The target is an archaeal ribbon-helix-helix protein of the CopG family.

Target sequence: MEILTTRIPENLLKDIQQIEKDERSERAEVVRKLLDTAVQEWKMAKALKMVSEGRWTVRRAARFAGTTYHEILEKMTDRGVDSGPALRDLTSQIQADEGP

Starting antibody Fv, numbered sequentially along each chain: VH: EVQLQESGPSLVKPSQTLSLTCSVTGDVSRIKLWSWIRKFPGNKLEYMGYISYDDDTYYHPSLKSRISITRDTSKNQYYLQLNSVTTEDTATYYCASSSLNVWGAGTTVTVSS VL: DIVLTQSPATLSVTPGDSVSLSCRASQSIRKSLHWYQQKSHESPRLLIKYASELLSGIPSRFSGSGSGTDFTLSINSVETEDFGMYFCQQSYSDPLTFGGGTKLEIK

Backbone model:
Amino acid sequence: MEILTTRIPENLLKDIQQIEKDERSERAEVVRKLLDTAVQEWKMAKALKMVSEGRWTVRRAARFAGTTYHEILEKMTDRGVDSGPALRDLTSQIQADEGP
Amino acid sequence: EVQLQESGPSLVKPSQTLSLTCSVTGDVSRIKLWSWIRKFPGNKLEYMGYISYDDDTYYHPSLKSRISITRDTSKNQYYLQLNSVTTEDTATYYCASSSLNVWGAGTTVTVSS
Amino acid sequence: DIVLTQSPATLSVTPGDSVSLSCRASQSIRKSLHWYQQKSHESPRLLIKYASELLSGIPSRFSGSGSGTDFTLSINSVETEDFGMYFCQQSYSDPLTFGGGTKLEIK
């Protein structure tokens, strides 16, 4: 368990306090849940963007987002994201980005 | 609007190969993954595997030694082969689209001598 | 493999009742949990994806909640067409797995 500190606006604190009350949860637990959700949403968005630009394979996107190949493909279909044209032609170019 | 329909034998003998076809009609341009799922007697569902638009495949580990999923894009057909079947493979077999939001009607396969 | 445990196995209710169906995952799957309905002689129908996203065309009396390991499908005022089997399914980790189902039946 690591410590992260930052200043937050008063209105955000009030909203966090409302969540504490509604969910009957302590502040630290509420904040951890909110941060985990936001970070995961950011990772998925980046993974889908990188696939749409032809920079990542779908499998690399799944590893980055911490999910399955199936889920990345479902999210692509759901959001109207296609893999870049000629993804197969980009395999050698993308291999340098994937690492070992 | 996409429609999927399974076809194949309803009765297969033990040790034979089960072969099923999924025929897809309608607007298939946005489908990226085709899945096979089966439902055992007693309502247990098992995700068997998929083939993707890029011909990548995934197979359930318990089936990996005897399952094959292939496709023919010119016919919009997707195929399941399951080798060396036993009575434990008796189930209703479904094909489904990428998000598992569209399923075929299902085909019941009985494995019996 | 991620095991999804659904409870109760059978839920007997009168039309108009409000009900909740439970799905518990053997490890955190975040929000990668989907709910299906299967009526007699029909194929499974996806109701809710990613814990709480109601699919288009599904009545608003259906809702989903939860994250991590504990998930709930709620039906506000059950209608006669709602009776049948309900399955949860996870897409967080391979192999994709389904719960054992809850049968919703008329009392």
């Amino acid at each position: 368990m690591e410590i992260l500190t930052t200043r937050i606006p008063e209105n955000l604190l009030k909203d966090i306090q409302q969540i504490e009350k509604d969910e009957r949860s302590e502040r630290a637990e509420v904040v951890r849940k909110l941060l985990d959700t936001a970070v995961q949403e950011w990772k998925m968005a980046k993974a889908l963007k990188m696939v749409s630009e032809g920079r990542w394979t779908v499998r690399r996107a799944a590893r980055f987002a911490g999910t399955t190949y199936h889920e990345i493909l479902e999210k692509m279909t759901d959001r109207g994201v296609d893999s870049g044209p000629a993804l197969r032609d980009l395999t050698s170019q993308i291999q340098a980005d994937e690492g070992p | 609007e996409v429609q999927l329909q399974e076809s194949g034998p309803s009765l297969v003998k033990p040790s034979q190969t089960l072969s099923l076809t999924c025929s897809v009609t309608g607007d298939v341009s946005r489908i990226k993954l085709w899945s096979w799922i089966r439902k055992f007697p007693g309502n247990k569902l098992e995700y068997m595997g998929y083939i993707s638009y890029d011909d990548d495949t995934y197979y359930h580990p318990s089936l990996k030694s005897r399952i094959s999923i292939t496709r023919d894009t010119s016919k919009n057909q997707y195929y399941l082969q399951l080798n060396s079947v036993t009575t434990e493979d008796t189930a209703t077999y479904y094909c489904a689209s990428s998000s598992l939001n569209v399923w075929g009607a299902g085909t019941t396969v009985t494995v019996s001598s | 493999d991620i095991v999804l445990t659904q409870s109760p196995a059978t839920l007997s209710v009168t039309p108009g009742d409000s009900v909740s169906l439970s799905c518990r995952a053997s490890q955190s799957i975040r929000k990668s949990l989907h709910w299906y309905q299967q009526k007699s002689h029909e194929s499974p129908r996806l109701l809710i994806k990613y814990a709480s996203e109601l699919l288009s065309g599904i009545p608003s009396r259906f809702s989903g909640s939860g994250s991590g390991t504990d998930f709930t499908l709620s039906i506000n005022s059950v209608e006669t067409e709602d009776f049948g089997m309900y399955f949860c399914q996870q897409s967080y980790s391979d192999p994709l797995t389904f719960g054992g189902g809850t049968k919703l039946e008329i009392k």

Nothing here rests on measurement: every structure and outcome is a prediction.

The first variant is heavy-chain K32Y/light-chain K49S. In the starting design, which serves as the parent, Lys32 lies against target Leu73 and Met76, and Lys49 forms a salt bridge with target Asp78. The modelled interaction gets much weaker. The variant cannot be placed reliably on the target; losing the salt bridge is a plausible cause, but the two effects cannot be separated.

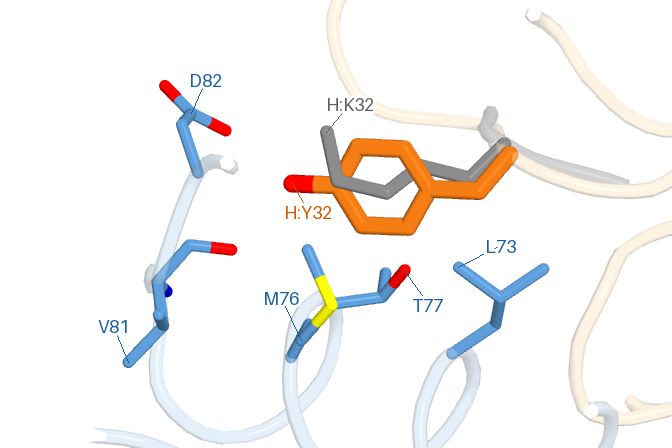
Heavy-chain K32Y overlaid on the parent's pose, with the old side chain gray, the new one orange, and target residues including Leu73 and Met76 blue. Dashes in these pictures mark polar contacts in a single prediction; some don't hold up in repeat predictions, and the text doesn't count them.

Heavy-chain Y50T/S98N replaces a tyrosine resting on target Tyr69 and a serine that only grazes target His70 and Glu74. It ranks far below the parent. No dependable binding geometry emerges. Threonine may be too short to reach Tyr69, or asparagine may crowd its neighbours.

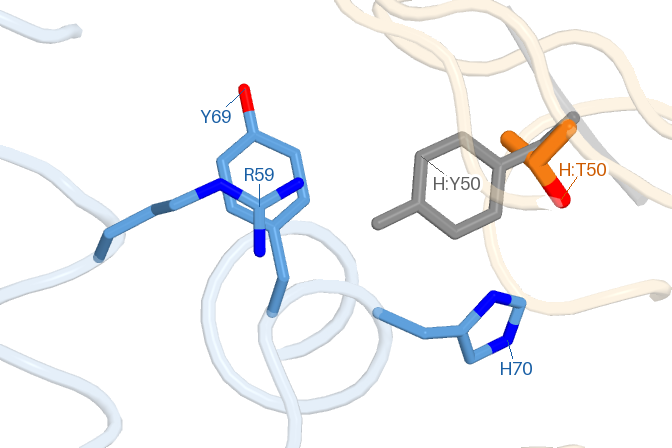
Heavy-chain Y50T overlaid on the parent's pose, near target Arg59, Tyr69 and His70.

Heavy-chain K32R/S99G changes the lysine on target Leu73 and Met76, along with a serine in marginal contact with target Glu74. The pair is predicted to be harmless but brings no gain, so the parent stays. Arg32 keeps the contact with Leu73 and loses Met76, while Gly99 just brushes target His70 and Glu74. Neither original side chain appears essential.

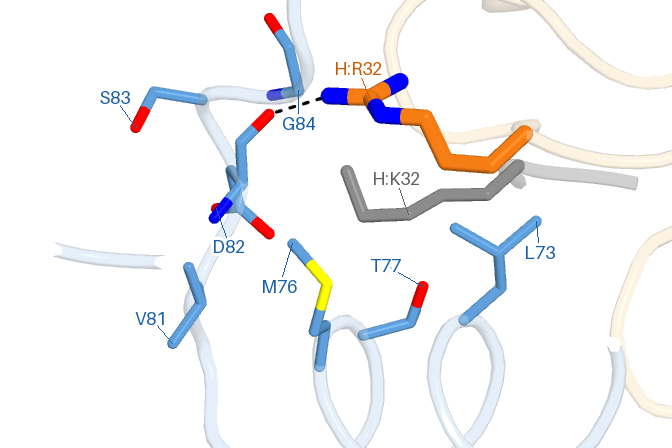
Heavy-chain K32R beside target Leu73, Met76 and Ser83.

Heavy-chain L33H puts histidine in place of a leucine nestled against target His70 and Leu73. This is predicted to be very harmful. The new contacts are uncertain, but a polar ring probably substitutes poorly for leucine's nonpolar packing.

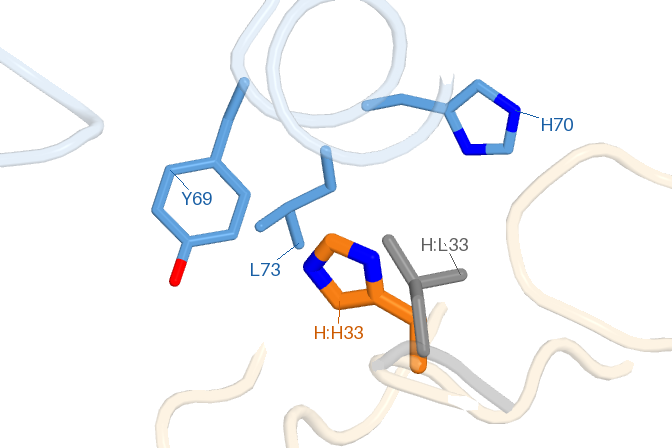
Heavy-chain L33H overlaid on the parent's pose, with target Tyr69, His70 and Leu73.

In heavy-chain S99R/light-chain Y50I, the serine being replaced hardly meets target Glu74, whereas the tyrosine hydrogen-bonds to Glu74 and lies along target Glu71 and Lys75. The variant ranks far lower, and its placement is unreliable. Isoleucine lacks both the ring and the hydroxyl, and arginine may be too bulky despite the nearby negative charge; either could be responsible.

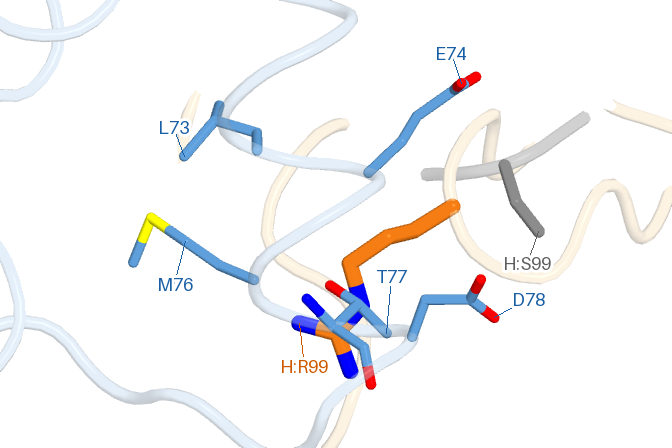
Heavy-chain S99R overlaid on the parent's pose, near target Glu74, Thr77 and Asp78.

Heavy-chain L33F returns to the CDR-H1 leucine on target His70 and Leu73. The modelled interaction becomes far weaker, with no trustworthy pose. Since phenylalanine is also hydrophobic, size and shape seem to matter here.

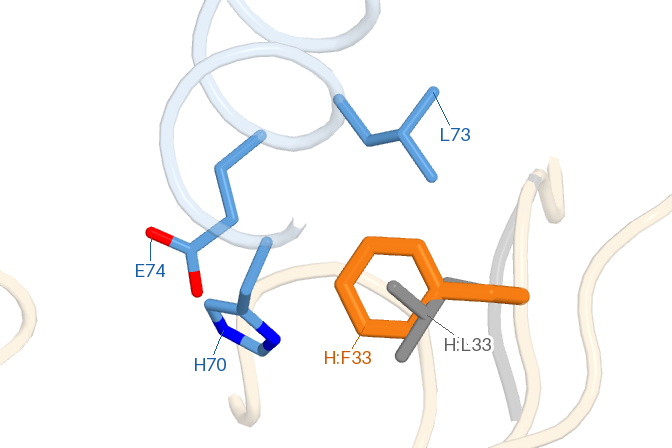
Heavy-chain L33F overlaid on the parent's pose, with target His70, Leu73 and Glu74.

Light-chain S32R exchanges a CDR-L1 serine that hydrogen-bonds to target Glu71. The result ranks well below the parent, and its contacts cannot be assigned with confidence. Arginine complements glutamate in charge, but probably lacks room where a serine already reaches its partner.

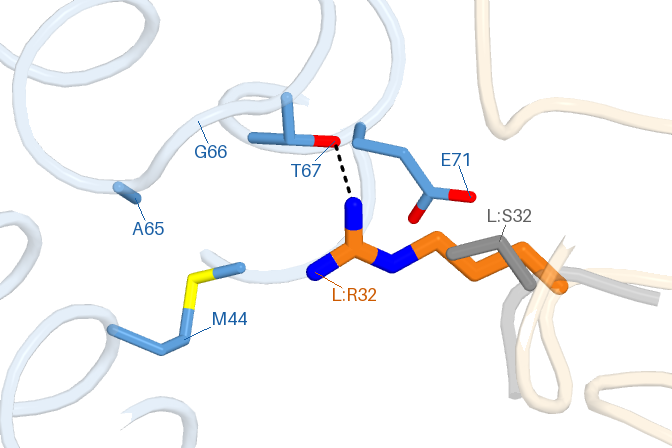
Light-chain S32R near target Gly66, Thr67 and Glu71.

With heavy-chain L33D, aspartate takes over from the leucine touching target His70 and Leu73. The substitution is predicted to be severely harmful. Although the complex is poorly defined, burying a charge against Leu73 would be expected to cost both hydration and nonpolar contact.

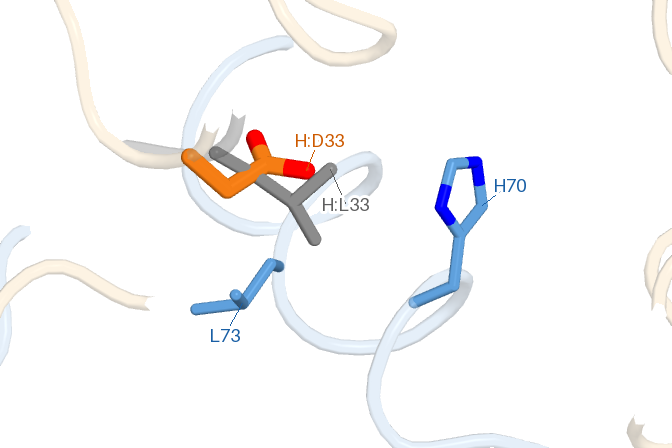
Heavy-chain L33D overlaid on the parent's pose, beside target His70 and Leu73.

Heavy-chain Y53K alters a CDR-H2 tyrosine that leans on target Leu73. The modelled interaction gets weaker. Lys53 hydrogen-bonds to target Ser83, and heavy-chain Asp56 gains packing against target Arg59, but these apparently do not make up for the ring's contact with Leu73.

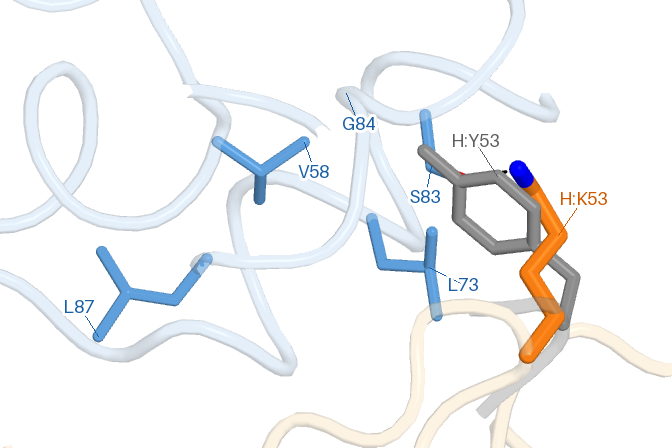
Heavy-chain Y53K with target Leu73, Ser83 and Leu87.

Light-chain S91N affects a CDR-L3 serine that hydrogen-bonds to target Glu71 and has a backbone hydrogen bond with target Thr68. It ranks much lower. The prediction settles on no clear arrangement; the longer amide may not fit the spacing that suits a hydroxyl.

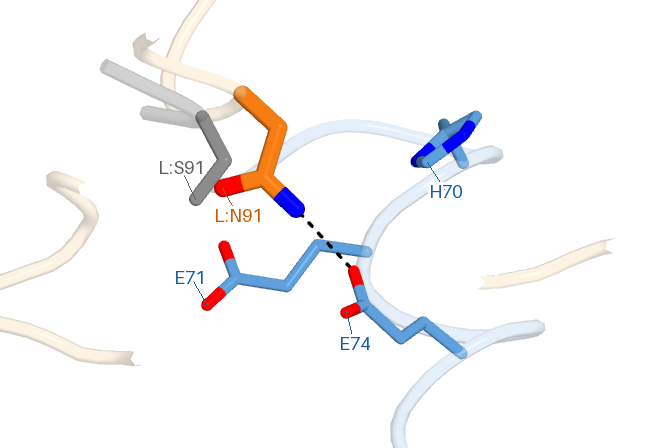
Light-chain S91N near target His70, Glu71 and Glu74.

Heavy-chain L33T/light-chain S91A shrinks both the leucine on target His70 and Leu73 and the serine bonded to target Thr68 and Glu71. The combination is predicted to be very harmful and yields no reliable complex. Threonine offers less nonpolar surface and alanine has no hydroxyl, so both could contribute.

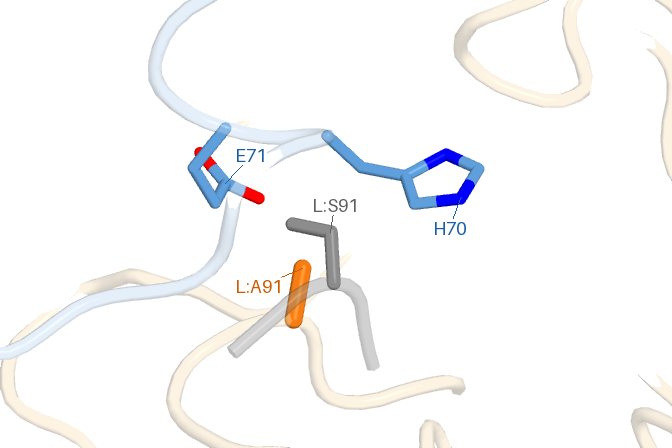
Light-chain S91A beside target His70 and Glu71.

Light-chain R30Y replaces a CDR-L1 arginine that forms a salt bridge with target Asp36 and both touches and hydrogen-bonds to target Gln40. The modelled interaction gets stronger, and this variant becomes the parent. Tyr30 hydrogen-bonds to Asp36 and lies across target Asp36, Thr37 and Gln40. Light-chain Tyr92 also gains packing against target Gly66 and backbone-mediated hydrogen bonds with target Gly66 and Thr67. Covering this stretch of helix with a ring, together with the added loop contacts, seems worth more than the salt bridge.

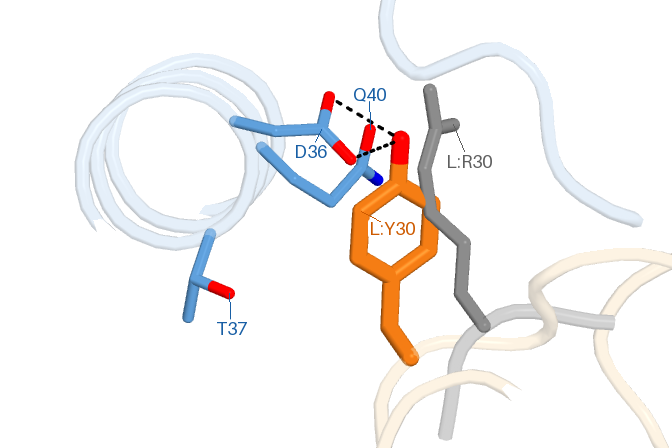
Light-chain R30Y with target Asp36, Thr37 and Gln40.

Light-chain Y30N swaps that tyrosine, spread over target Asp36, Thr37 and Gln40, for asparagine. The variant ranks far lower than its parent. Asn30 scarcely reaches Gln40, and light-chain Tyr92 loses its newly gained contacts. The ring's reach and surface therefore appear important, perhaps also for seating the neighbouring loop.

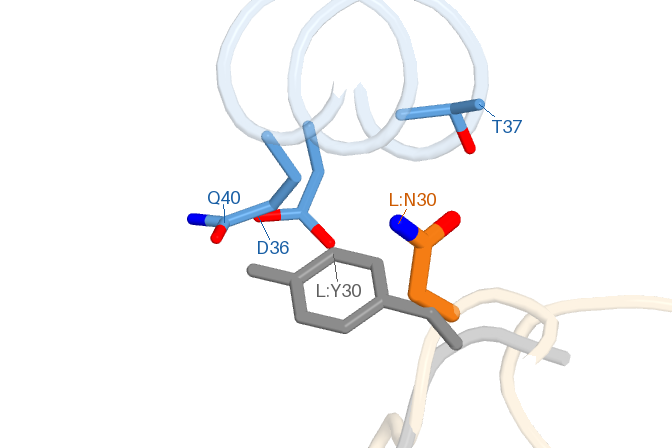
Light-chain Y30N with target Asp36, Thr37 and Gln40.

Next comes heavy-chain K32L/light-chain Y92K. In the current parent, Lys32 touches target Leu73, while Tyr92 rests on target Gly66 and Thr67 and makes backbone-mediated hydrogen bonds with them. The pair is predicted to be helpful, and both substitutions join R30Y in the new parent. Leu32 contacts target Leu73 and Ser83; Lys92 keeps the bond to the Gly66 backbone and adds another to target Gln40.

Elsewhere, heavy-chain Leu33 reaches target Tyr69, heavy-chain Ser98 gains a backbone hydrogen bond with target His70, and light-chain Tyr30 leaves target Asp36 to bond with target Glu41. Leucine plausibly suits the nonpolar patch, and lysine the oxygen atoms around the loop, but neither can be credited alone.

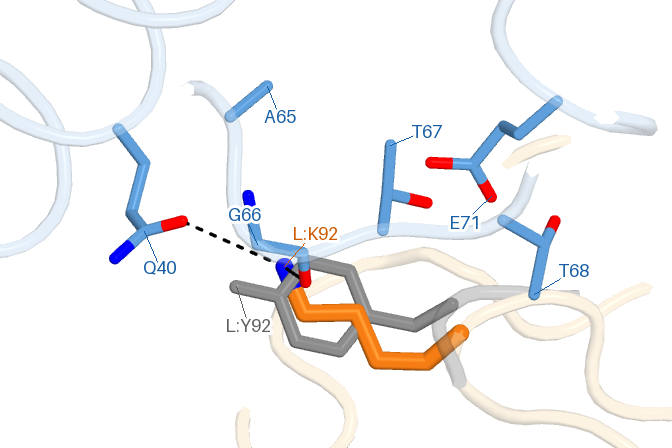
Light-chain Y92K near target Gln40, Gly66 and Thr67.

Heavy-chain R30S shortens a CDR-H1 arginine that has a backbone hydrogen bond with target Thr77. It ranks lower. Ser30 makes only glancing contact with Thr77, although light-chain Ser91 gains packing against target Glu71. Serine has the same backbone groups, so the arginine side chain may help by holding the loop in position.

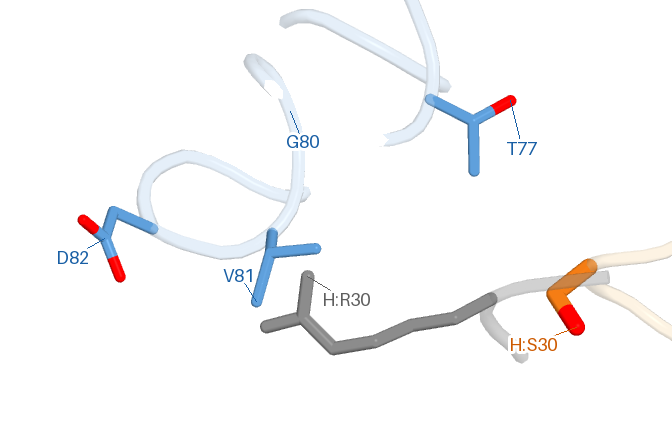
Heavy-chain R30S beside target Thr77, Val81 and Asp82.

Heavy-chain S52R/light-chain K92R changes a serine that touches and hydrogen-bonds to target Tyr69, and the lysine bonded to target Gln40 and Gly66. The modelled interaction weakens. Arg52 still touches Tyr69 but loses the hydrogen bond, and heavy-chain Leu33 and Tyr50 lose their packing against that ring. Arg92 keeps the lysine's bonds and also reaches target Ala65 and Thr67, while light-chain Tyr30 trades target Thr37 for Asp36. Disruption around Tyr69 is the likelier cause, though neither substitution is tested alone.

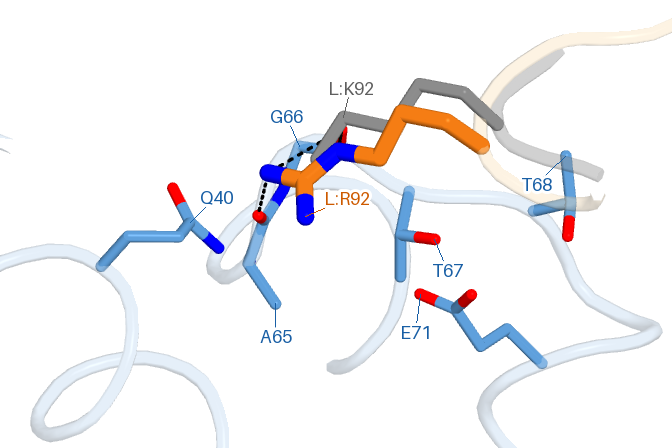
Light-chain K92R with target Gln40, Ala65, Gly66 and Thr67.

Heavy-chain S52H/Y53F involves the same serine on target Tyr69 and the adjacent tyrosine, which in this parent contacts target Leu73, Gly84, Leu87 and Arg88, with a backbone hydrogen bond to Arg88. This variant ranks far lower. His52 preserves both kinds of contact with Tyr69, whereas Phe53 lies against target Arg88 and Thr91, without the leucine contacts or the backbone bond. Leaving the leucines may explain the drop, but that could follow from either the missing hydroxyl or the bulkier neighbour.

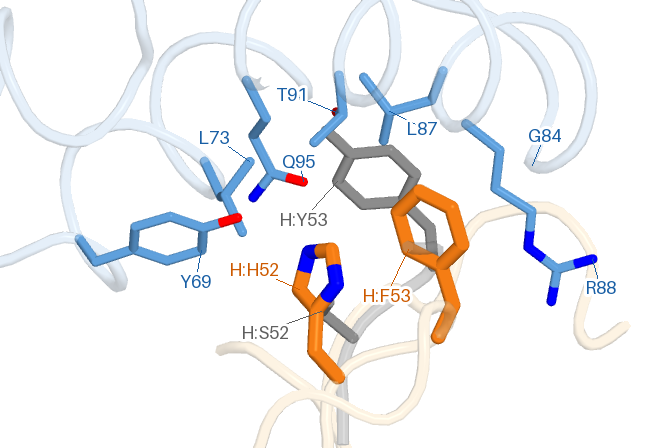
Heavy-chain S52H/Y53F near target Tyr69, Leu73, Leu87, Arg88 and Thr91.

The best design overall carries heavy-chain K32L and light-chain R30Y/Y92K. It ranks far higher than the start, and its interface is predicted with moderate confidence.

Final sequence: VH: EVQLQESGPSLVKPSQTLSLTCSVTGDVSRILLWSWIRKFPGNKLEYMGYISYDDDTYYHPSLKSRISITRDTSKNQYYLQLNSVTTEDTATYYCASSSLNVWGAGTTVTVSS VL: DIVLTQSPATLSVTPGDSVSLSCRASQSIYKSLHWYQQKSHESPRLLIKYASELLSGIPSRFSGSGSGTDFTLSINSVETEDFGMYFCQQSKSDPLTFGGGTKLEIK

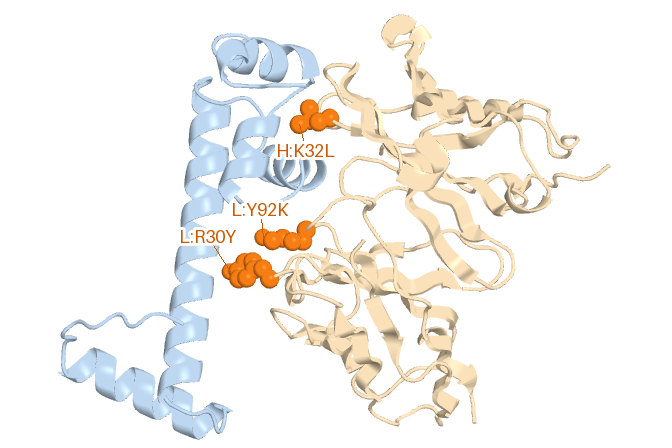
The whole final complex, with the target pale blue, the binder pale orange, and side chains that differ from the start as orange spheres.

The predictions favor a binder that fits closely over target Tyr69, His70 and Leu73. On the heavy chain, that means leucine at 33, tyrosine at 53 and arginine rather than serine at 30. Paired substitutions also point to tyrosine at 50 and a small serine at 52, while position 32 appears more tolerant and holds leucine in the best design.

On the light chain, the predictions favor small hydroxyl side chains at 32 and 91 for target Glu71, and tyrosine at 30 against target Thr37 and Gln40. With less certainty, they support light-chain Lys49 and Tyr50 facing the acidic surface around target Glu74 and Asp78, and light-chain Lys92 linking target Gln40 and Gly66.

The changes to avoid are polar, charged or aromatic replacements for heavy-chain Leu33, larger residues in place of the hydrogen-bonding serines, and a short side chain at light-chain position 30. Opposite charge alone does not appear to be enough where a side chain has little room.